Designing an antibody Fv against YtrA

The target is YtrA, a bacterial transcriptional repressor of the helix-turn-helix type. The site considered here combines helices rich in acidic side chains with a short strand and nearby loops.

Target sequence: MLLDTSGMKPIYIQIAEWIEAEILNGNFLPHDKVYSQYTLADMFTINPATAAKGLTLLAEEDILYSKRGLGKFVTPEAKEIIMDRRKNQTLKQLLEDVVIEAEQLKVDEQELMQLLQETIAKRKGRK

Starting Fv: VH: QVQLVQSGAEVKKPGASVKVSCKAFGYNFTKHNIHWVRQAPGQGLEWVGWILASSGKANYAQKFQGRVTMTRDTSISTAYMELSRLRSDDTAVYYCARKDISEDPYFIWGQGTMVTVSS VL: DIQMTQSPSSVSASVGDRVTIACRASESISDLLNWYQQRPGKAPQLLIYAADNLKSGVPSRFSGSGSGTDFTLTINSLQPEDFATYYCQQHYSSSLTFGGGTKLEIK

Structure prediction before any mutation:
Amino acid sequence: MLLDTSGMKPIYIQIAEWIEAEILNGNFLPHDKVYSQYTLADMFTINPATAAKGLTLLAEEDILYSKRGLGKFVTPEAKEIIMDRRKNQTLKQLLEDVVIEAEQLKVDEQELMQLLQETIAKRKGRK
Amino acid sequence: QVQLVQSGAEVKKPGASVKVSCKAFGYNFTKHNIHWVRQAPGQGLEWVGWILASSGKANYAQKFQGRVTMTRDTSISTAYMELSRLRSDDTAVYYCARKDISEDPYFIWGQGTMVTVSS
Amino acid sequence: DIQMTQSPSSVSASVGDRVTIACRASESISDLLNWYQQRPGKAPQLLIYAADNLKSGVPSRFSGSGSGTDFTLTINSLQPEDFATYYCQQHYSSSLTFGGGTKLEIK
């Protein structure tokens, strides 16, 4: 993964998201040790403190746990927490975008709900 | 300092429901999850389930599936466990607990809520 | 579910005795095992985490050992306040399970 240094998203957030993606993809399983802040700093050519901030964010959200003197490890809850949070965040943003577009096109609430129901039905017909 | 404070004791009749509350202090409630565990008098500890405080998604032990509902109110940092169709063998102390993972992981427990189910 | 088998279910001992309590998991749980002490009418109190680490403030007469499936709690030189019930608990799975408990009684 290449980090975006443009300033659009903090580097420590990008590190956290990369680790989450590795967990979702199965490259880190429950109780696997993730990379140390020093290994991450070397891999991505960043300050170890920035990498540590990314790891701390995940630990604060019960995605990683610490073992004294041994590093950080994936929790057994991690995949469920990540999936649930991303569903709620991503879905909310997409719904906001839909509402904004509907307002611009003068689609009222009743019509918008009908379009959503039709879209759901069409998706069930495909799989 | 992390603390979980539970609602007071309840006396219920068979067939009723009970809702136990667990108010969290000293941490960001939505970033940590709440487990519920119960203990009948003279018996061991039995896991009931857990809830994701952020979304309210819950996972229940199979024994309680269909009778237990776990919810939370993030505005007051409070988790709830509701058990329906109570029977006398639901008489127990009900605990909420949160995993602390700041070092090696362990659990921080509420003080417990006694629920007595009697005719 | 990971089953936790705890033995003995009870033990009678005198102040000053050494007591050993065993806990066995139905599958490997690494070292992700906690030991709790529970006095009557109180919530469980953590004694040992990660199989062998004493919680801050717990007397050094308590010790834990083991990894994988077989774990032991040892209390050296029992004190009057140690007469309580002891539980092991795994958290290797998100579905928590507990040993059946060991009641430590005064002889």
């Amino acid at each position: 993964m290449l980090l975006d240094t443009s300033g659009m998203k903090p580097i420590y957030i990008q590190i956290a998201e990369w680790i989450e993606a590795e967990i979702l993809n199965g490259n880190f399983l429950p109780h696997d040790k993730v990379y140390s802040q020093y290994t991450l700093a070397d891999m991505f050519t960043i300050n170890p403190a920035t990498a540590a901030k990314g790891l701390t964010l995940l630990a604060e959200e019960d995605i990683l746990y610490s073992k004294r003197g041994l590093g950080k490890f994936v929790t057994p809850e991690a995949k469920e927490i990540i999936m649930d949070r991303r569903k709620n965040q991503t879905l909310k943003q997409l719904l906001e975008d839909v509402v904004i577009e509907a307002e611009q096109l003068k689609v009222d609430e009743q019509e918008l709900m009908q379009l959503l129901q039709e879209t759901i039905a069409k998706r069930k017909g495909r799989k | 300092q992390v603390q979980l404070v539970q609602s007071g004791a309840e006396v219920k009749k068979p067939g009723a429901s009970v809702k136990v509350s667990c108010k969290a202090f000293g941490y960001n409630f939505t970033k940590h999850n709440i487990h519920w565990v119960r203990q009948a008098p003279g018996q061991g500890l039995e896991w009931v389930g857990w809830i994701l405080a952020s979304s309210g998604k819950a996972n229940y032990a199979q024994k309680f599936q269909g009778r237990v509902t776990m919810t939370r109110d993030t505005s007051i940092s409070t988790a709830y466990m509701e058990l329906s169709r109570l029977r006398s063998d639901d008489t127990a102390v009900y605990y909420c607990a949160r995993k602390d993972i700041s070092e090696d992981p362990y659990f921080i427990w509420g003080q417990g809520t006694m629920v007595t189910v009697s005719s | 579910d990971i089953q936790m088998t705890q033995s003995p279910s009870s033990v009678s001992a005198s102040v000053g005795d050494r007591v050993t309590i065993a806990c066995r998991a139905s599958e490997s749980i690494s070292d992700l095992l906690n030991w709790y002490q529970q006095r009557p009418g109180k919530a469980p109190q953590l004694l040992i985490y990660a199989a062998d680490n004493l919680k801050s403030g717990v007397p050094s007469r308590f010790s834990g050992s083991g990894s994988g499936t077989d774990f032991t709690l040892t209390i050296n030189s029992l004190q009057p306040e140690d007469f309580a019930t002891y539980y092991c608990q795994q958290h290797y799975s998100s579905s928590l399970t507990f040993g059946g408990g060991t009641k430590l009684e005064i002889k």

Residues are numbered sequentially along each chain, not by an antibody scheme. Every structure here is predicted, and every binding outcome is computed from those structures rather than measured.

At the start, the heavy chain faces target Glu60, Glu61, Asp62, Glu77, Glu80 and Asp84, and its CDR-H3 loop also reaches target Ala59, Tyr65 and Arg68. The light chain meets target His31, Tyr65, Lys67 and Glu77. Each variant is made from the best design so far, initially this Fv, and its mutations are kept only if predicted binding improves.

1. Problem: What do heavy-chain K57Y and I101G do together? Solution: Predicted affinity decreases. Heavy-chain Lys57 normally forms a salt bridge with target Glu80, while heavy-chain Ile101 rests against target Ala59, Asp62 and Tyr65. The variant cannot be placed reliably on the target. Losing the charge, the packing or both may be responsible.

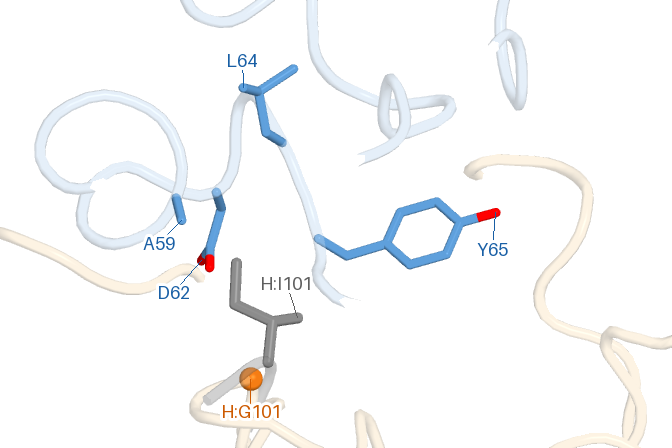
Heavy-chain I101G near target Ala59, Asp62, Leu64 and Tyr65, with the old side chain gray, the new residue orange and target residues blue. Throughout, dashed lines are the polar contacts of just the one model drawn; the text goes by what most predictions agree on, which may be fewer bonds.

2. Problem: How does heavy-chain I101L fare with light-chain Y92K? Solution: Predicted binding is essentially unchanged. Heavy-chain Leu101 still lies against target Asp62 and Tyr65 but leaves Ala59. Light-chain Lys92 gives up packing against target His31 yet keeps the backbone hydrogen bond to it, and light-chain His91 adds another. That gain may help offset the losses, which include the bond from heavy-chain Asp104 to target Arg68.

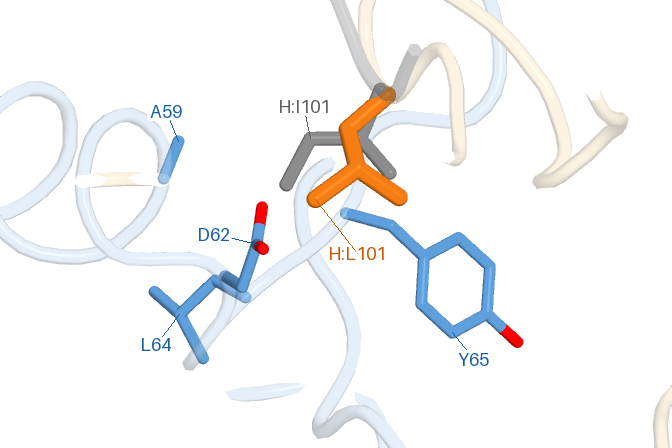
Heavy-chain I101L beside target Ala59, Asp62, Leu64 and Tyr65.

3. Problem: What follows from light-chain D31E and Y92N? Solution: Predicted affinity decreases sharply. Beforehand, light-chain Asp31 pairs with target Lys67, and light-chain Tyr92 lies against target His31. Glutamate keeps the charge but lengthens the reach, and asparagine removes the aromatic ring. Either could matter, but the modelled complex is too uncertain to say.

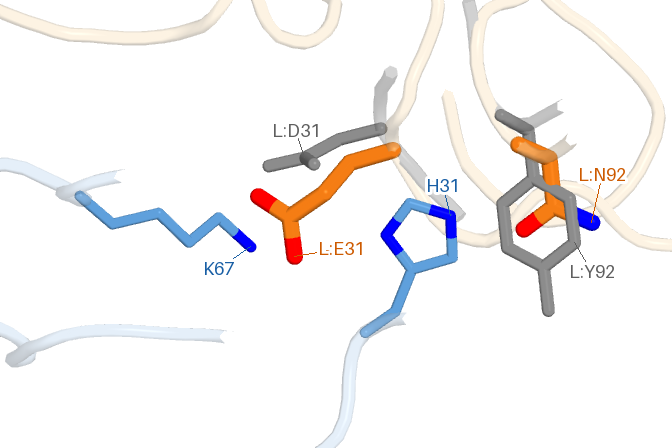
Light-chain Y92N and D31E with target His31 and Lys67.

4. Problem: Does light-chain S30Y make a difference on its own? Solution: It is computed to be strongly unfavorable. Light-chain Ser30 has no consistent partner on the target, so lost contacts do not explain this. The bulky ring may fit poorly, though there is no dependable model of the complex to confirm it.

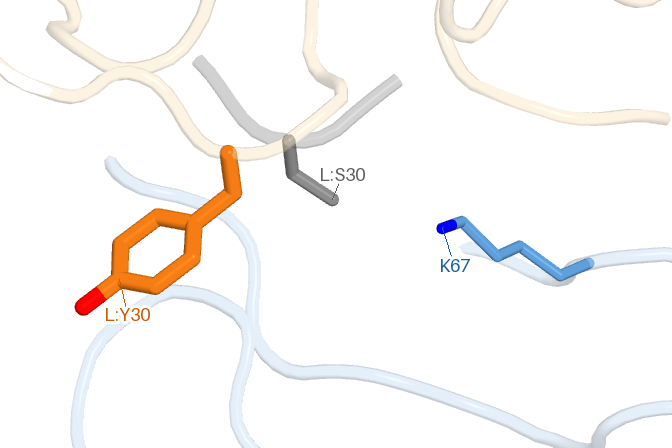
Light-chain S30Y near target Lys67.

5. Problem: What happens with heavy-chain D104S and light-chain S30D? Solution: Predicted affinity stays about level. The hydrogen bond from heavy-chain Asp104 to the backbone of target Arg68 disappears, and the serine only grazes target Ser66. Light-chain Asp30 just brushes target His31, and some heavy-chain packing is lost elsewhere. The bond to target Arg68 therefore seems dispensable.

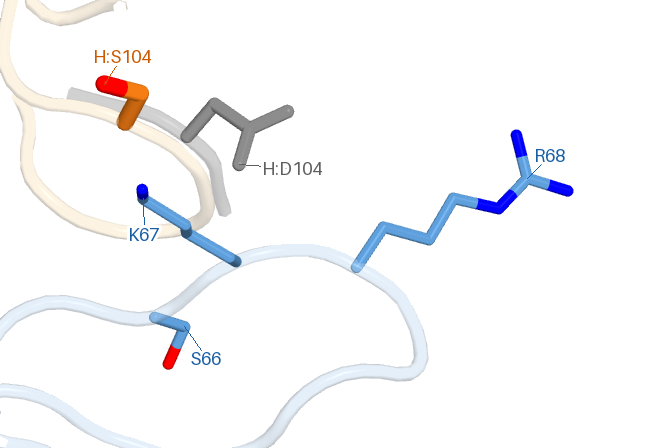
Heavy-chain D104S alongside target Ser66, Lys67 and Arg68.

6. Problem: How does the design respond to heavy-chain W50P? Solution: Predicted binding is reduced. Heavy-chain Trp50 lays its broad ring against target Glu77 and Glu80. Proline offers far less surface and may distort the antibody's backbone, but these are inferences, since the variant's placement is uncertain.

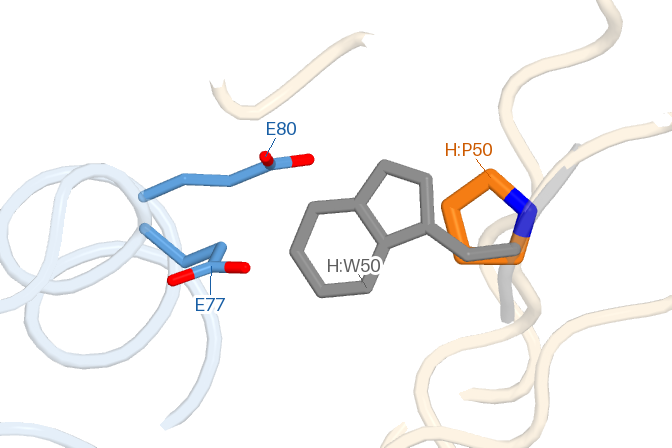
Heavy-chain W50P with target Glu77 and Glu80.

7. Problem: What comes of combining heavy-chain H32R and W50H? Solution: The pair is computed to be roughly neutral. Heavy-chain Arg32 touches target Asp62 without the histidine's hydrogen bonds to that residue and to target Glu60. Heavy-chain His50 hardly reaches target Glu80, and heavy-chain Ile101 loses its packing. In possible compensation, heavy-chain Lys99 gains a salt bridge to target Asp62, and heavy-chain Leu52 meets target Glu80.

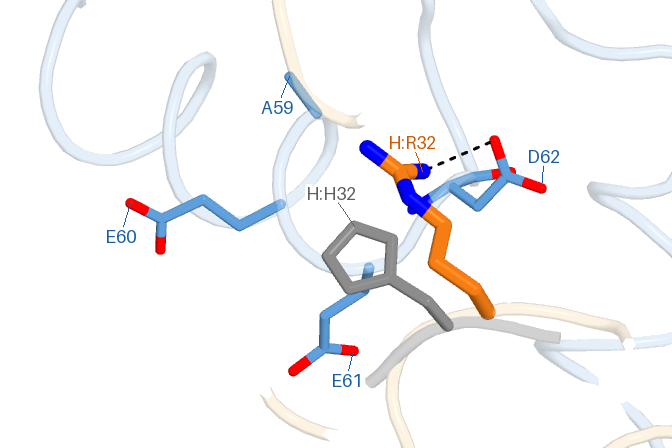
Heavy-chain H32R near target Ala59, Glu60, Glu61 and Asp62.

8. Problem: What does heavy-chain P105R do at this acidic site? Solution: Predicted affinity hardly moves. Like the proline, the arginine leans on target Tyr65, and it adds salt bridges to target Asp62 and Glu77. However, heavy-chain His32 loses its hold on target Glu60 and Asp62. The new charge pairs appear to be paid for with existing contacts.

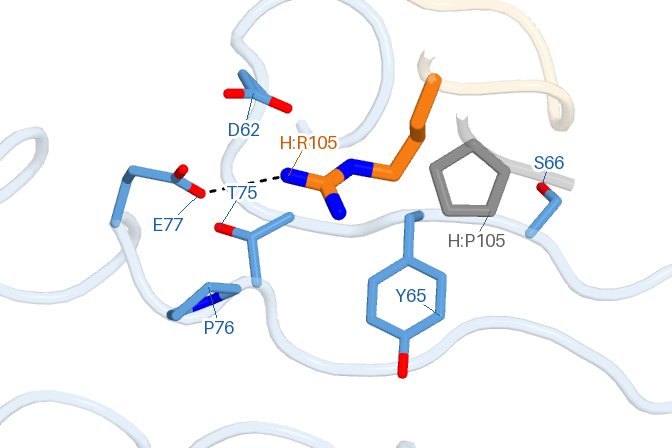
Heavy-chain P105R among target residues including Asp62, Tyr65 and Glu77.

9. Problem: Where do heavy-chain K57D and light-chain N53H lead? Solution: They are computed to be unfavorable, and no trustworthy binding arrangement emerges. Aspartate puts a negative charge where heavy-chain Lys57 pairs with target Glu80, whereas light-chain Asn53 has no regular target contact. Losing that salt bridge would also fit variant 1, but neither variant isolates the mutation.

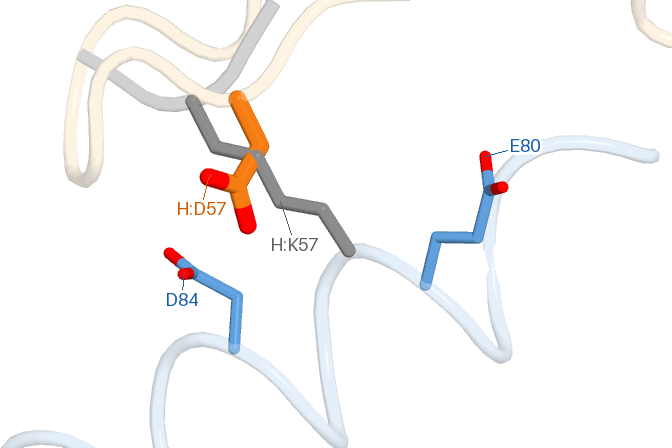
Heavy-chain K57D with target Glu80 and Asp84.

10. Problem: What results when heavy-chain H32R accompanies heavy-chain I101N? Solution: Predicted affinity increases, making this the best design so far. Heavy-chain Arg32 keeps the hydrogen bond to the backbone of target Glu60, packs against that residue and forms a salt bridge with target Asp62. Heavy-chain Asn101 stays against target Tyr65 and hydrogen-bonds to target Asp62, which an isoleucine side chain cannot do. The backbones of heavy-chain Asn101 and Asp104 also bond to that of target Ser66. Polar partners seem to suit this patch, although neither mutation can take the credit alone.

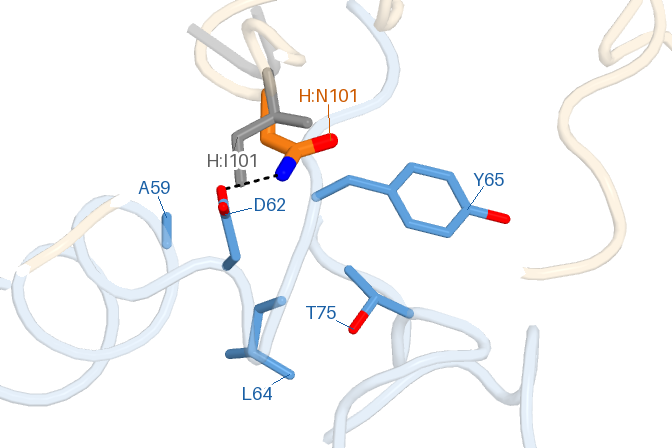
Heavy-chain I101N among target Ala59, Asp62, Leu64, Tyr65 and Thr75.

11. Problem: How do heavy-chain S55I and K99E affect this design? Solution: Predicted binding is greatly reduced, and the complex cannot be modelled with confidence. Heavy-chain Ser55 donates a hydrogen bond to target Asp84, and heavy-chain Lys99 pairs with target Glu77. Isoleucine lacks the hydroxyl and glutamate reverses the charge, so both plausibly mismatch these acidic partners.

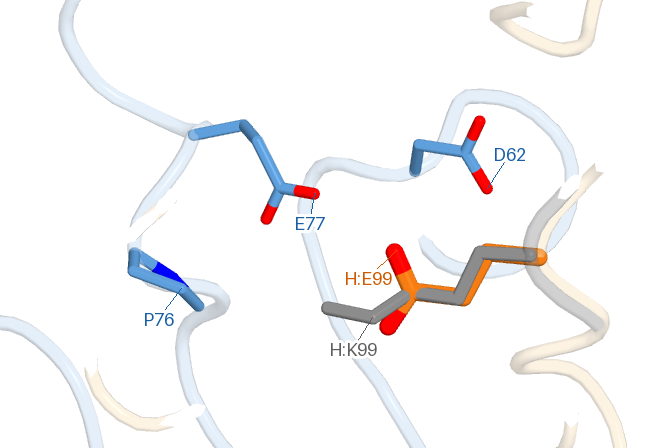
Heavy-chain K99E near target Asp62, Pro76 and Glu77.

12. Problem: What is the effect of heavy-chain D104G alone? Solution: It is computed to be favorable and is carried forward. The glycine keeps the backbone pairing with target Ser66 and drops the bond to target Arg68. Elsewhere, heavy-chain Asn33 gains a hydrogen bond to target Asp62, and light-chain Ser94 meets target Pro76. Because serine brings no gain in variant 5, glycine's flexibility may matter more than removing the charge, though those designs also differ elsewhere.

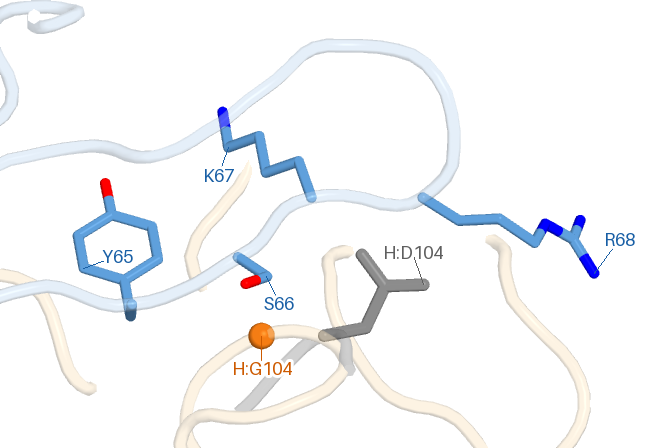
Heavy-chain D104G alongside target Tyr65, Ser66, Lys67 and Arg68.

13. Problem: What should we expect from heavy-chain N33I and S102L? Solution: Predicted binding is improved, and both mutations are kept. Heavy-chain Ile33 retains the backbone bond to target Asp62 and trades the side-chain hydrogen bond for packing against target Asp62, Glu77 and Ile81. Where the serine only skims target Ser66, heavy-chain Leu102 bonds to it through the backbone and rests on target Glu60. Heavy-chain Asn101 takes up target Ala59, while heavy-chain Arg32 and Gly104 lose bonds to target Ala59 and Ser66, respectively. The pair probably helps by burying more nonpolar surface, including the carbon stems of acidic side chains.

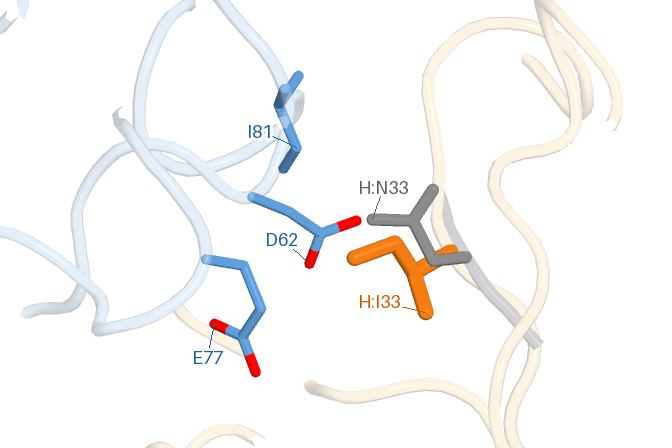
Heavy-chain N33I with target Asp62, Glu77 and Ile81.

14. Problem: What if the same position changes again, through heavy-chain I33K? Solution: Predicted affinity decreases steeply. The lysine forms a salt bridge with target Glu77 but no longer packs against target Asp62 or Ile81. Meanwhile, target Glu77 loses its salt bridge with heavy-chain Lys99 and its contact with heavy-chain Trp50. The new charge seems to compete for an acid that already has a partner, while sacrificing nonpolar fit.

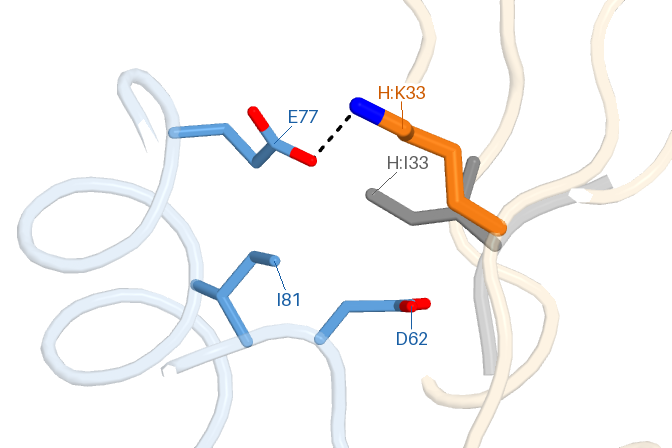
Heavy-chain I33K with target Asp62, Glu77 and Ile81.

15. Problem: Does heavy-chain N28T alter the picture? Solution: Predicted binding is about the same. Neither asparagine nor threonine engages the target consistently from this CDR-H1 position, which likely explains the tolerance.

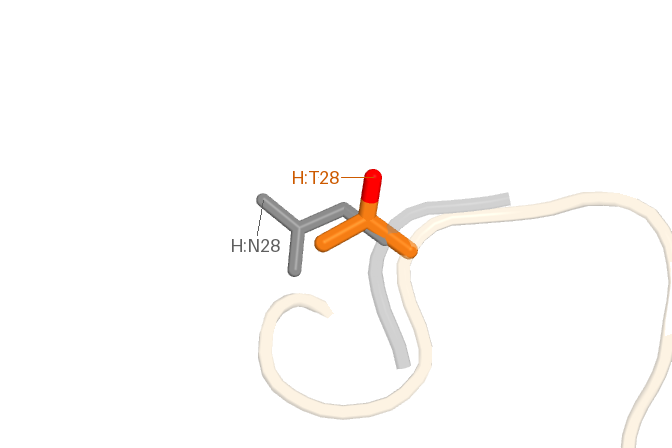
Heavy-chain N28T, with no target residue near enough to draw.

16. Problem: How do light-chain S30D and S94Y perform together? Solution: They are computed to be about neutral and are not kept. Light-chain Tyr94 preserves the serine's packing against target Pro76 and Glu77 and adds a hydrogen bond to target Glu80. Light-chain Asp30 loses a faint contact with target Lys67. Heavy-chain Lys31 gains a salt bridge to target Glu61, and heavy-chain Asn101 reaches target Leu64. The contacts do not explain why these additions bring no clear benefit.

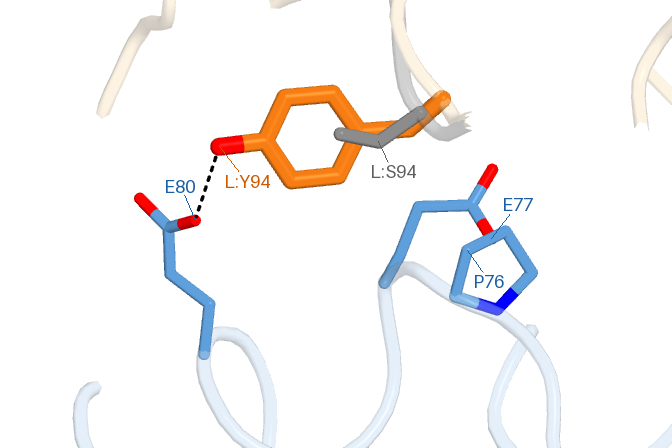
Light-chain S94Y near target Pro76, Glu77 and Glu80.

17. Problem: And if light-chain S94Y is paired with heavy-chain N28T? Solution: Predicted affinity is again little changed. The tyrosine bonds to target Glu80 as before, and the threonine finds no lasting partner. Heavy-chain Lys31 pairs with target Glu60 and heavy-chain Asn101 touches target Leu64, but heavy-chain Ile33 and Trp50 lose packing against target Asp62 and Glu77, respectively. Gains and losses may cancel.

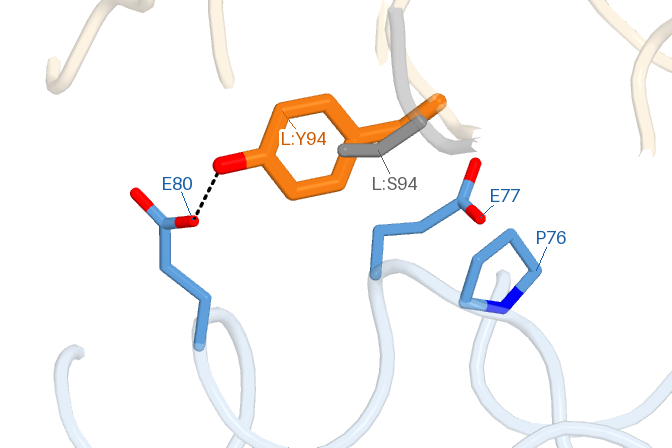
Light-chain S94Y beside target Pro76, Glu77 and Glu80.

The best design overall is variant 13, carrying heavy-chain H32R, N33I, I101N, S102L and D104G. Its predicted binding is greatly improved over the starting Fv, and its interface is modelled with confidence.

Final Fv: VH: QVQLVQSGAEVKKPGASVKVSCKAFGYNFTKRIIHWVRQAPGQGLEWVGWILASSGKANYAQKFQGRVTMTRDTSISTAYMELSRLRSDDTAVYYCARKDNLEGPYFIWGQGTMVTVSS VL: DIQMTQSPSSVSASVGDRVTIACRASESISDLLNWYQQRPGKAPQLLIYAADNLKSGVPSRFSGSGSGTDFTLTINSLQPEDFATYYCQQHYSSSLTFGGGTKLEIK

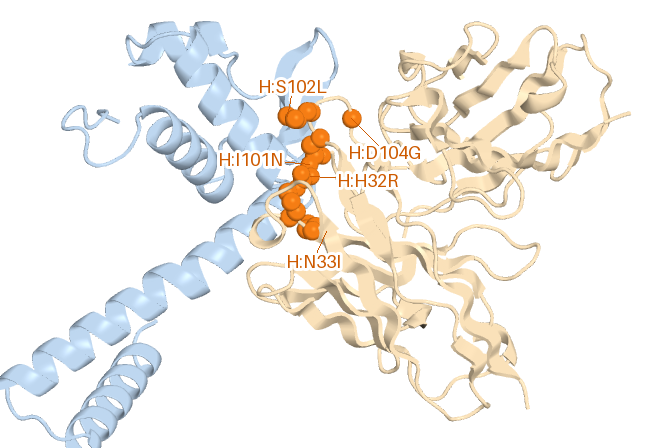
The whole final complex, with the target pale blue, the binder pale orange and side chains that differ from the start as orange spheres.

What, then, does YtrA want from a binder? The predictions favor well-placed positive charges: heavy-chain Arg32 at target Asp62, heavy-chain Lys57 at target Glu80 and heavy-chain Lys99 at target Glu77. Polar heavy-chain Ser55, Asn59 and Asn101 supply hydrogen bonds to target Asp84, Glu80 and Asp62, respectively.

They also favor nonpolar bulk among those charges, with heavy-chain Ile33 against target Ile81, heavy-chain Trp50 across target Glu77 and Glu80, and heavy-chain Leu102 on target Glu60. The favored CDR-H3 bonds through its backbone to target Ser66 and has glycine at heavy-chain position 104. Light-chain Asp31, Leu32 and Tyr92 provide an acid for target Lys67 and packing for target Tyr65 and His31.

The predictions disfavor lysine at heavy-chain position 33, proline at heavy-chain position 50 and tyrosine at light-chain position 30. On the less certain evidence of paired mutations, they also discourage acids at heavy-chain positions 57 and 99, glycine at heavy-chain position 101, and light-chain D31E with Y92N. An added salt bridge or hydrogen bond does not by itself raise predicted affinity, especially when it displaces an existing contact.